Student: A loop tyrosine on the target, a HIT family protein from Xylanibacter rodentium, lies against a helix of an 82-residue minibinder.

The target sequence is: MKSDPKNCLYCQNNETLKSLMIEVAKLSVSRVFIFKEQTYRGRCLVAYNGHVDDLNLMSDDERNAFMADVANVTRAMQKIFNPAKINYGAYSDTLEHLHFHLIPKYEDGPDFGGVFRMNPKQVYLTDEEYAQMAEALKKEL

The starting binder is: SSQAELQRELERLQRDVEREIKRLEAAGDDDGLSEYKQEAIIEVVKLAKRAQTPENRRLGYDIPIGAAIAENPPFARLLDMI

Structure prediction before any mutation:
């Protein structure tokens, strides 16, 4: 499972991936998605293009490019959502495909001052709201 | 569908997820486990969306079904691959 691209939702671009997130753009070495669960409004995910488990398994150039992609998404999110802070998490104990969750936090919003929840309160937007968010992000990338 | 019906569907799904993950883990069926988890994620998302009301959306499912999904251990196991 962990090392097999056939079981990787990012490699396969399968229905599970589409149920969880919306692809916004292709970046230099990654793809950026809106995560459909939006308790932290504006939550994005940046997934490396290759099926690679961790930061030490990329070349220095590709690792630097990946983190630059993350930073570019951060800049876009700051402009669009004006969060107080962005939190970052790289998890996935059972899937060896490197990705970061980018979690905007707001002073009056959920979990400010604490650790964000991977599986929070289950807030979903309308299709129109997702489309507007995707367009806004795309314009800044 | 009523919130009571959605709660019963959630409870059935919880039992199915717990049983199937245990069975697949005991069998050492890593491919089957991955496939099942991915299929189950789709069903959890469908249920979560059906349970959302305008009030619950604004409050982030602070009450029953959203919180039950978010904090339920069998459903948390589905997300260890995200």
């Amino acid at each position: 499972m962990k090392s097999d691209p056939k079981n990787c939702l990012y490699c396969q671009n399968n229905e599970t991936l589409k149920s969880l997130m919306i692809e916004v753009a292709k970046l230099s070495v990654s793809r950026v998605f809106i995560f459909k669960e939006q308790t932290y409004r504006g939550r994005c995910l940046v997934a490396y293009n290759g099926h690679v488990d961790d930061l030490n398994l990329m070349s220095d150039d590709e690792r630097n490019a990946f983190m630059a992609d993350v930073a570019n998404v951060t800049r876009a999110m700051q402009k669009i959502f004006n969060p107080a802070k962005i939190n970052y998490g790289a998890y996935s104990d059972t899937l060896e495909h490197l990705h970061f969750h980018l979690i905007p936090k707001y002073e009056d919003g959920p979990d400010f001052g604490g650790v964000f929840r991977m599986n929070p309160k289950q807030v979903y937007l309308t299709d129109e709201e997702y489309a507007q968010m995707a367009e806004a992000l795309k314009k800044e990338l | 569908s009523s919130q009571a019906e959605l709660q019963r569907e959630l409870e059935r799904l919880q039992r199915d997820v717990e049983r199937e993950i245990k069975r697949l883990e005991a069998a050492g069926d890593d491919d089957g486990l991955s496939e099942y988890k991915q299929e189950a994620i789709i069903e959890v998302v469908k249920l979560a969306k059906r349970a959302q009301t305008p009030e619950n959306r604004r409050l982030g499912y602070d009450i029953p079904i959203g919180a039950a999904i978010a904090e339920n251990p069998p459903f948390a196991r589905l997300l260890d691959m995200i």

How is each substitution judged?

Tutor: Every effect comes from comparing modelled interfaces, so structures and outcomes alike are computed, not measured. Each round starts from the working design, the best so far.

Student: The first round is D30F. Binder Asp30, in helix 2, has no steady target contact. Does this do anything to binding?

Tutor: Yes, it greatly weakens predicted binding. The variant cannot be placed reliably on the target, and the contacts don't explain why.

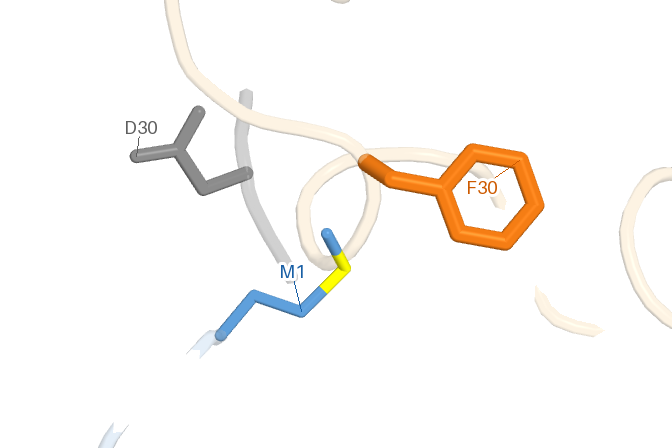
D30F overlaid on the earlier pose near target Met1, with the old side chain gray, the new one orange and target residues blue. Throughout, dashed lines are the polar contacts of just the one model drawn; the text counts only contacts that most of the models share.

Student: Binder Arg57, in helix 3, forms a salt bridge with target Glu129 and sits near target Arg41. Does R57K tend to improve or spoil binding?

Tutor: It is predicted to spoil it badly, leaving no dependable pose. Perhaps the shorter lysine cannot maintain that bridge.

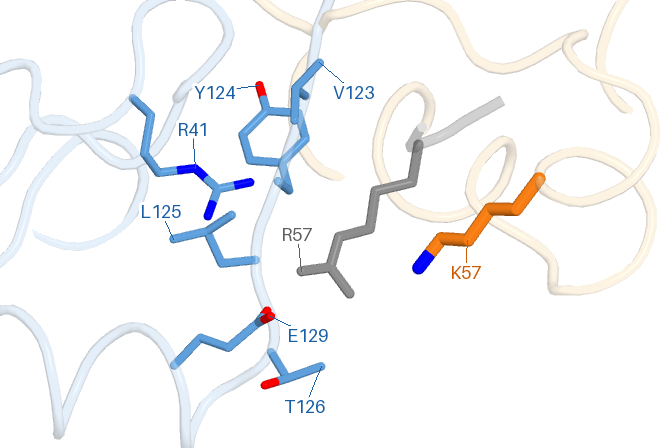
R57K overlaid on the earlier pose, with target Arg41, Tyr124 and Glu129.

Student: Next is I63E+D80S+M81N. Binder Ile63, in helix 4, has no steady contact. Asp80, in helix 5, hydrogen-bonds to target Asp93 and Thr94, and the backbone of Met81, in the tail, to target Ser92. Would the variant bind any differently?

Tutor: Yes, more strongly in the prediction, and it becomes the working design. Glu63 finds no partner, Ser80 grazes target Met118, and Asn81 brushes target Thr94 and Leu95. Binder Gln38 gains a hydrogen bond to target Thr16, so the interface may have resettled, but no substitution can be credited alone.

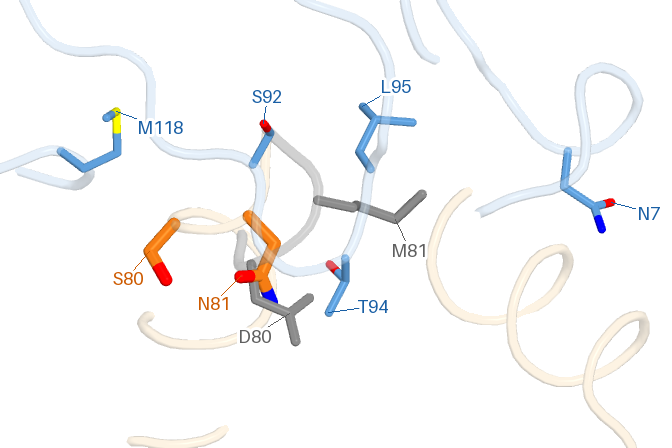
M81N and D80S, with target Ser92, Thr94, Leu95 and Met118.

Student: Binder Lys49, in helix 2, rests against target Tyr124, near the like charge of target Lys36. Is K49E bad news for binding?

Tutor: No, the prediction is neither good nor bad, so it isn't kept. Glu49 retains the packing and forms a salt bridge with Lys36. Binder Gln52 loses its hydrogen bond to the Tyr124 backbone, which may cancel the benefit.

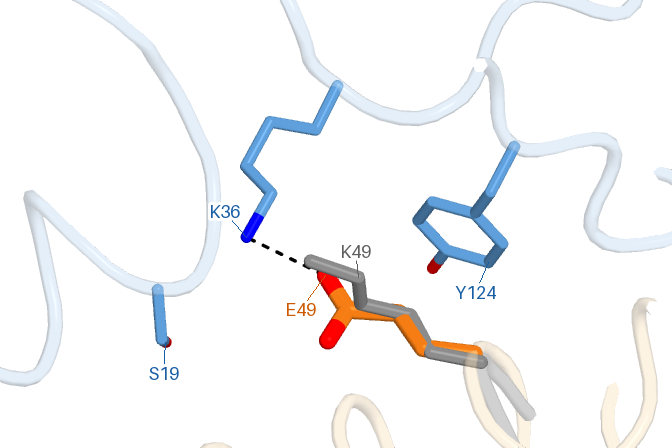
K49E, with target Ser19, Lys36 and Tyr124.

Student: Binder Leu79, in helix 5, leans on target Asn119. Does the L79V variant bind more tightly?

Tutor: No, predicted binding is weaker. Val79 still meets Asn119, and binder Ile82 picks up target Leu9. The smaller valine may fill the space less well, and it generally suits helices less.

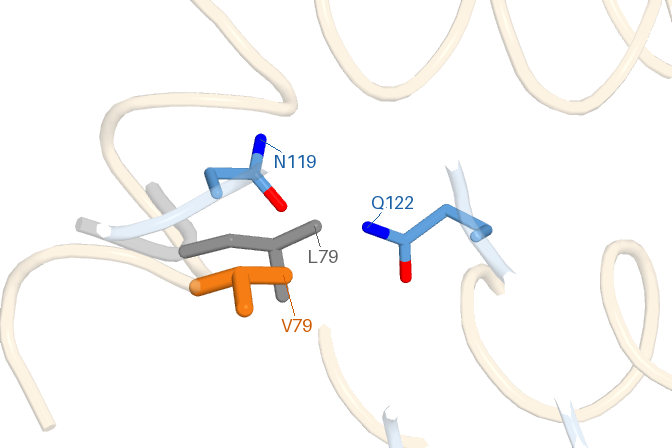
L79V, with target Asn119 and Gln122.

Student: Take K49E+R57K+L79F. Binder Lys49 and Leu79 sit as before, while Arg57 now only skims target Tyr124 and Thr126. Does the combination affect binding at all?

Tutor: Yes, it strengthens predicted binding, and all three carry forward. Glu49 pairs with target Lys36, Lys57 grazes Tyr124, and Phe79 reaches target Leu20 as well as Asn119. That hydrophobic contact plausibly helps, though it isn't isolated. Lysine may be tolerable now because Arg57's salt bridge was already gone.

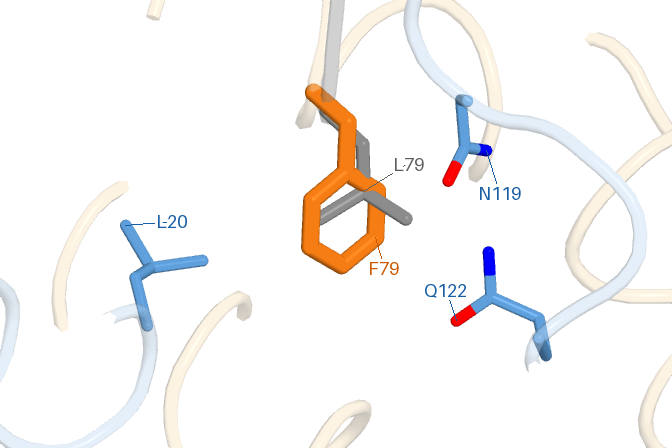
L79F, with target Leu20, Asn119 and Gln122.

Student: Binder Ser34, in helix 2, touches target Asn7. In the tail, Asn81 now lies along target Tyr91 to Asp93, while Ile82 meets target Leu20 and hydrogen-bonds through its backbone to target His99 and His101. Does S34K+N81R+I82F improve or spoil binding?

Tutor: It spoils it severely in the model, and no convincing pose emerges. All three side chains grow, so crowding is a possible cause.

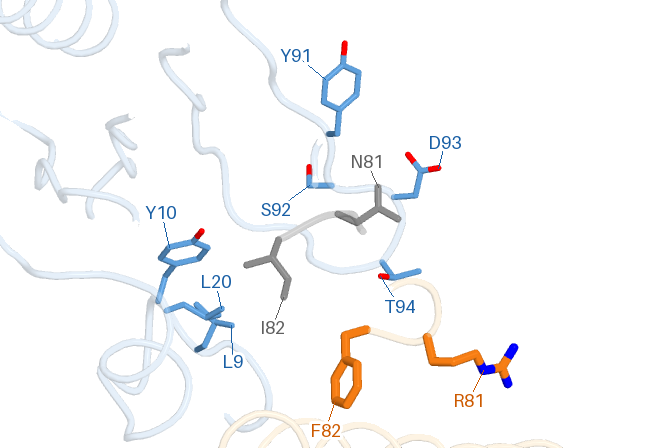
I82F and N81R overlaid on the earlier pose, with target Leu9, Leu20 and Tyr91 to Thr94.

Student: Binder Gln52, in helix 2, lies against target Tyr124 and hydrogen-bonds to the target backbone at Gln122 and Tyr124. Would Q52L bind any differently?

Tutor: Yes, far more weakly, by prediction. Leu52 touches both residues, but its side chain cannot hydrogen-bond, which probably leaves their backbone groups unsatisfied. Binder Ala70 also loses touch with target Pro120.

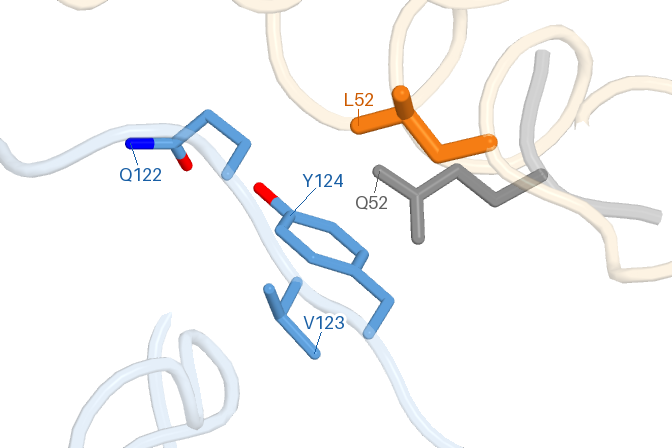
Q52L, with target Gln122, Val123 and Tyr124.

Student: Binder Tyr36, in helix 2, has no lasting target contact. Phe79 spans target Leu20 and Asn119, and Asn81 hydrogen-bonds to the backbone of target Asp93. Is Y36F+F79L+N81M bad news?

Tutor: Yes, very bad news for predicted binding, with no trustworthy pose to inspect. Losing the ring at 79 or the amide at 81 could matter, as could an effect of Phe36 on the binder's fold.

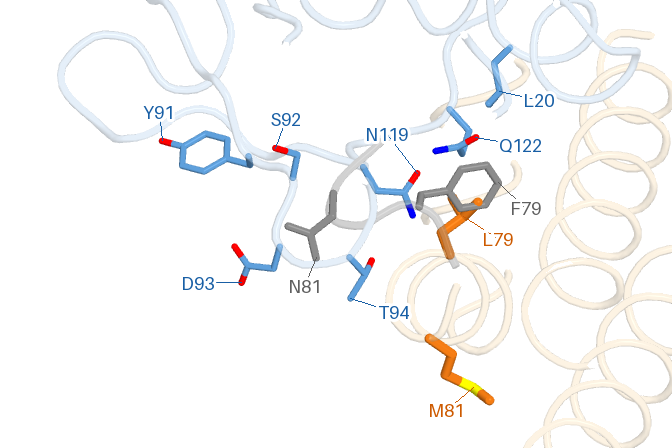
N81M and F79L overlaid on the earlier pose, with target Leu20, Asp93 and Asn119.

Student: I69P+F79H+N81E changes Phe79 and Asn81 again, along with binder Ile69 in helix 4, which touches target Gln122 and hydrogen-bonds through its backbone to target Asn119. Does this variant bind more tightly?

Tutor: No, computed binding is much weaker, and the placement is uncertain. Proline may disrupt the helix, and Glu81 might be repelled by target Asp93, but these effects can't be separated.

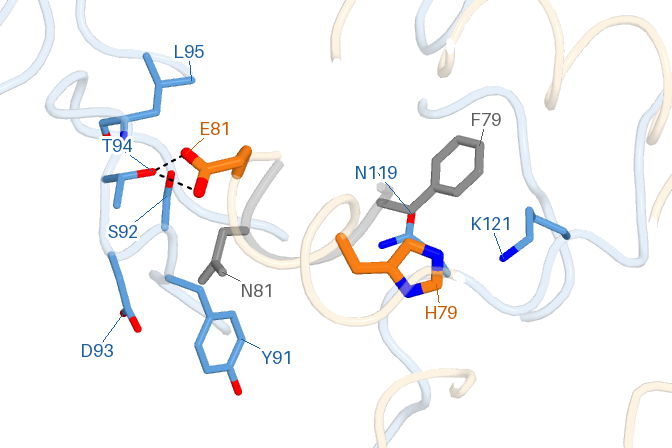
N81E and F79H, with target Tyr91 to Leu95, Asn119 and Lys121.

Student: Binder Gln38, in helix 2, hydrogen-bonds to target Asn7, Asn14 and Thr16. Gln52 still holds the target backbone, and Phe79 meets target Leu20. Does Q38E+Q52K+F79L do anything to binding?

Tutor: Yes, it sharply weakens predicted binding, and no clear pose remains. Replacing neutral amides with charges may break up both hydrogen-bond networks, though the ring at 79 disappears too.

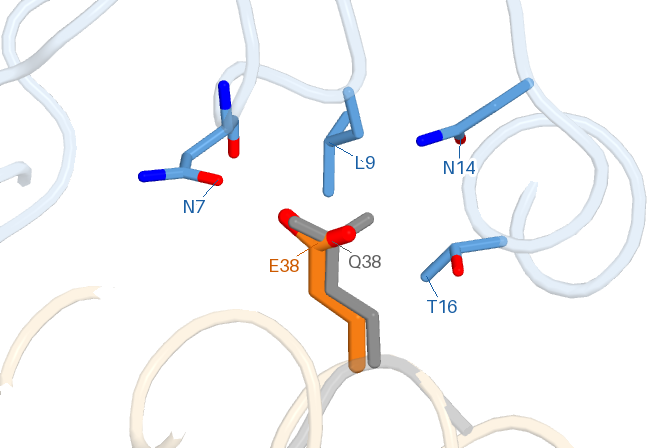
Q38E overlaid on the earlier pose, with target Asn7, Asn14 and Thr16.

Student: Q52N shortens the binder amide that bonds to the backbone of target Gln122 and Tyr124. Does that tend to improve or spoil binding?

Tutor: It is predicted to improve it, and it joins the working design. Asn52 keeps those bonds and adds packing against target Val123, while binder Lys57 gains a hydrogen bond to the Tyr124 backbone. The shorter amide may let the target loop sit closer.

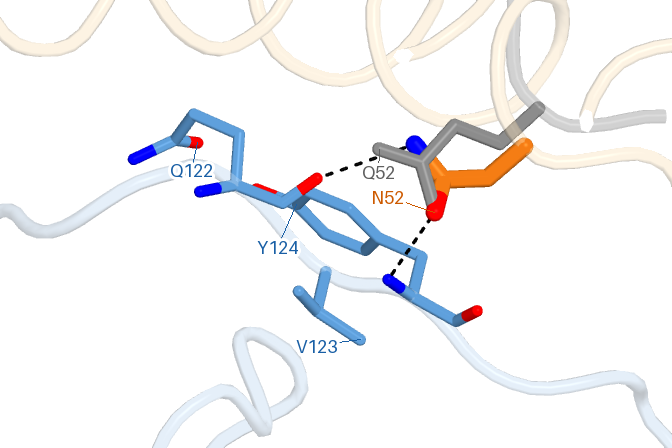
Q52N, with target Gln122, Val123 and Tyr124.

Student: In binder helix 4, Ala70 touches target Pro120 and Glu71 has no steady partner. Ala76, in helix 5, brushes target Asn119. Would A70S+E71Q+A76Y bind any differently?

Tutor: No, essentially no differently in the model, so the working design stays. Ser70 adds hydrogen bonds to the backbone of Asn119 and Pro120, while Gln71 and Tyr76 gain nothing. The new bonds may only repay the cost of displacing water.

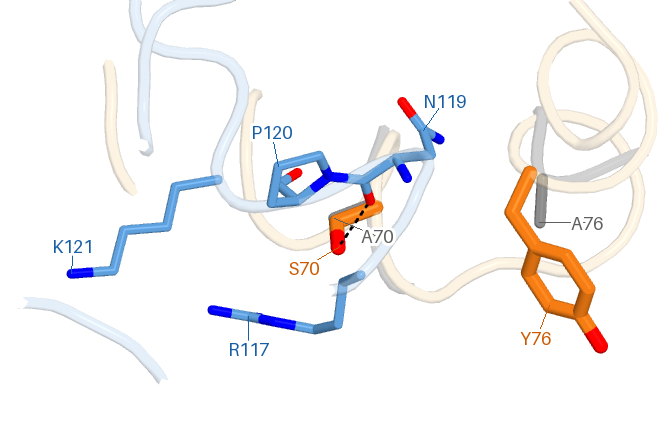
A70S and A76Y, with target Arg117, Asn119, Pro120 and Lys121.

Student: Binder Gln3, in helix 1, and Pro74 and Arg77, in helix 5, all lack steady target contacts. Is Q3L+P74T+R77S bad news for binding?

Tutor: No, the prediction is good news, and all three are kept. None of the new residues engages the target. Elsewhere, binder Asp30 now touches target Met1, and binder Ile69 loses its hydrogen bond to target Asn119. These contacts don't account for the gain.

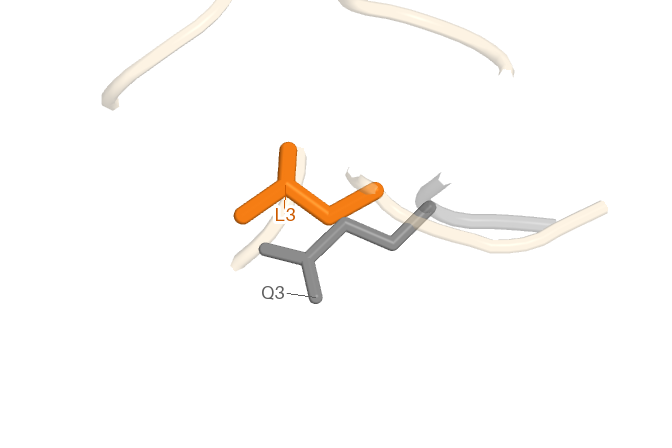
Q3L, with no target residue close enough to draw.

Student: In binder helix 2, Ile42 sits against target Glu15 and Thr16, and Ala48 against target Tyr124. Pro54, in helix 3, meets target Thr126. Does I42L+A48Y+P54L bind more tightly?

Tutor: No, predicted binding is far weaker, without a reliable pose. Tyrosine may not fit where alanine faces Tyr124, although either other substitution could contribute.

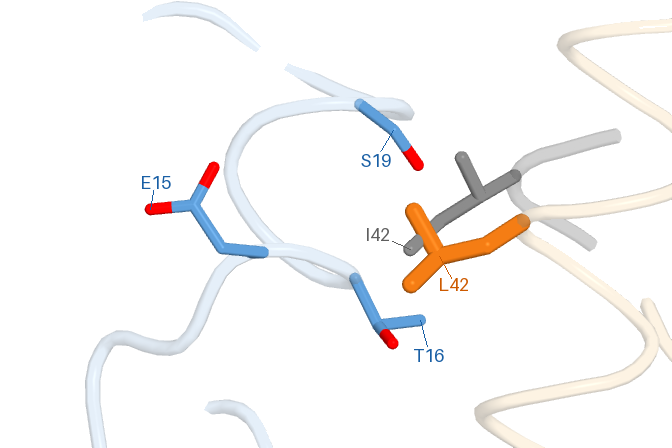
I42L, with target Glu15, Thr16 and Ser19.

Student: Binder Lys57 now hydrogen-bonds to the backbone of target Tyr124. Does K57Q change binding at all?

Tutor: Yes, it weakens modelled binding greatly. Gln57 only skims Tyr124, possibly because it lacks the reach to keep that bond. Binder Asp31 is no longer near the like charge of target Asp4, but any relief appears insufficient.

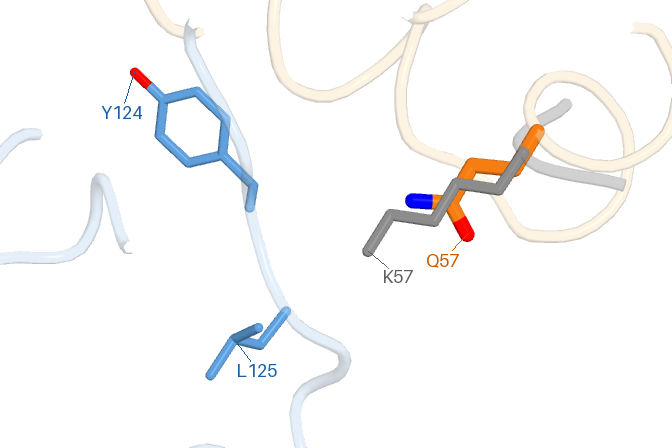
K57Q, with target Tyr124 and Leu125.

Student: Binder Ala76 grazes target Asn119, Phe79 contacts target Leu20 and Asn119, and Ile82 nestles against target Leu9 and Leu20. Does A76L+F79E+I82L improve or spoil binding?

Tutor: It is expected to spoil it. Leu76 has no steady contact, Glu79 gives up Leu20 while forming a salt bridge with target Lys121, and Leu82 loses Leu9. Binder Val45 also leaves target Tyr124. The lost hydrophobic packing probably outweighs the new charge pair.

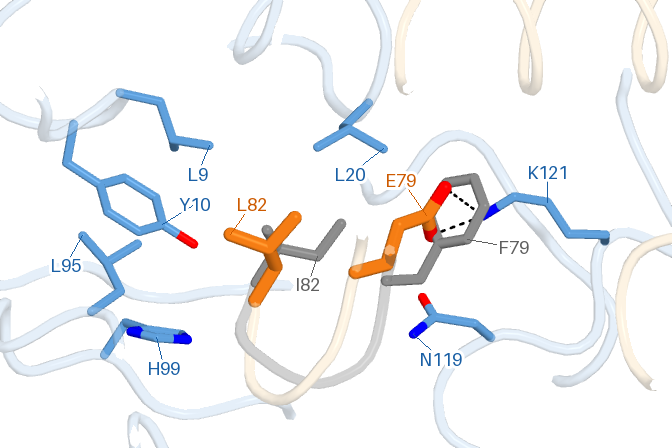
I82L and F79E, with target Leu9, Leu20, Asn119 and Lys121.

Student: I42M replaces the binder isoleucine lying against target Glu15 and Thr16. Would it bind any differently?

Tutor: No, predicted binding is about the same, so Ile42 stays. Met42 covers the same residues, suggesting some tolerance of shape here, although contacts elsewhere lapse, including the hydrogen bond between binder Gln38's backbone and Thr16.

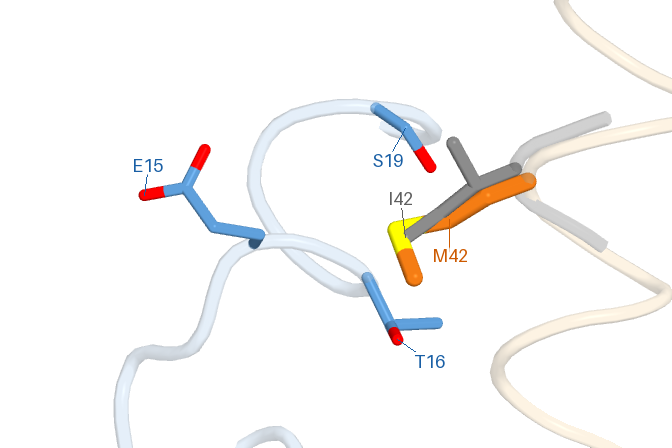
I42M, with target Glu15, Thr16 and Ser19.

Student: Binder Glu49 pairs with target Lys36, Asn52 bonds to the backbone of target Gln122 and Tyr124, and Asn81 bonds to target Asp93 and Thr94. Is E49K+N52Q+N81M bad news?

Tutor: Yes, very bad news in the prediction. Lys49 faces a like charge again, and binder Gln52 and Lys57 both lack hydrogen bonds to Tyr124. Binder Ser80 and Met81 bond through their backbones to target Ser92 through Thr94, apparently without compensating. The drop fits the earlier preference for Asn52, but the blame can't be apportioned.

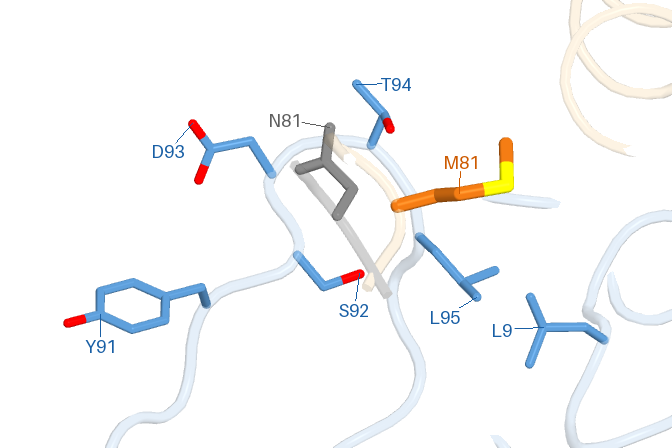
N81M, with target Leu9 and Tyr91 to Leu95.

Student: Which design comes out best overall?

Tutor: The one carrying Q3L+K49E+Q52N+R57K+I63E+P74T+R77S+L79F+D80S+M81N. It is predicted to bind far better than the start, with a confidently modelled interface.

Its sequence is: SSLAELQRELERLQRDVEREIKRLEAAGDDDGLSEYKQEAIIEVVKLAERANTPENKRLGYDEPIGAAIAENPTFASLFSNI

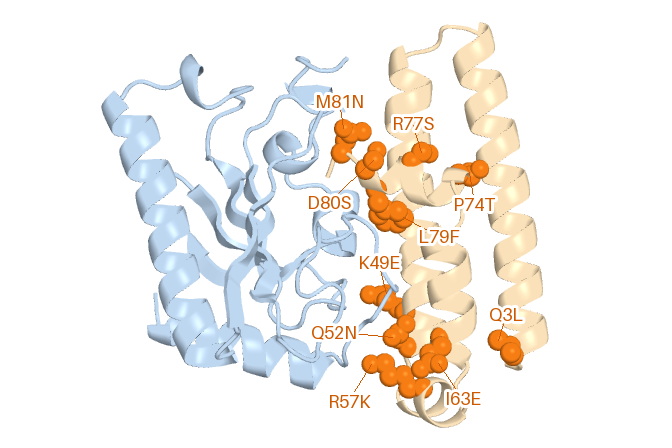
The final complex, with the target pale blue, the binder pale orange and side chains that differ from the start as orange spheres.

Student: What does this target want from a binder?

Tutor: The predictions most clearly favor hydrogen bonds to the target backbone at Gln122 and Tyr124, from a short amide at binder position 52, supported in this design by lysine at 57. Binder Val45, Ala48 and Glu49 surround Tyr124. Glu49 also complements target Lys36, though that substitution alone is neutral.

They also favor designs with hydrophobic Phe79 and Ile82 against target Leu20, Asn81 beside target Asp93 and Thr94, and Gln38 bonding to target Asn7, Asn14 and Thr16. Those preferences rest mostly on combined substitutions, so they are less certain.

Tested singly, leucine at binder position 52, glutamine at 57, valine at 79 and phenylalanine at 30 are all disfavored, as is lysine at 57 while the arginine there still holds a salt bridge. More tentatively, the predictions argue against bulk at 48, proline at 69 and charge at 79 or 81. They favor preserving the backbone hydrogen bonds around target Tyr124 and the hydrophobic packing over trading either for a new salt bridge.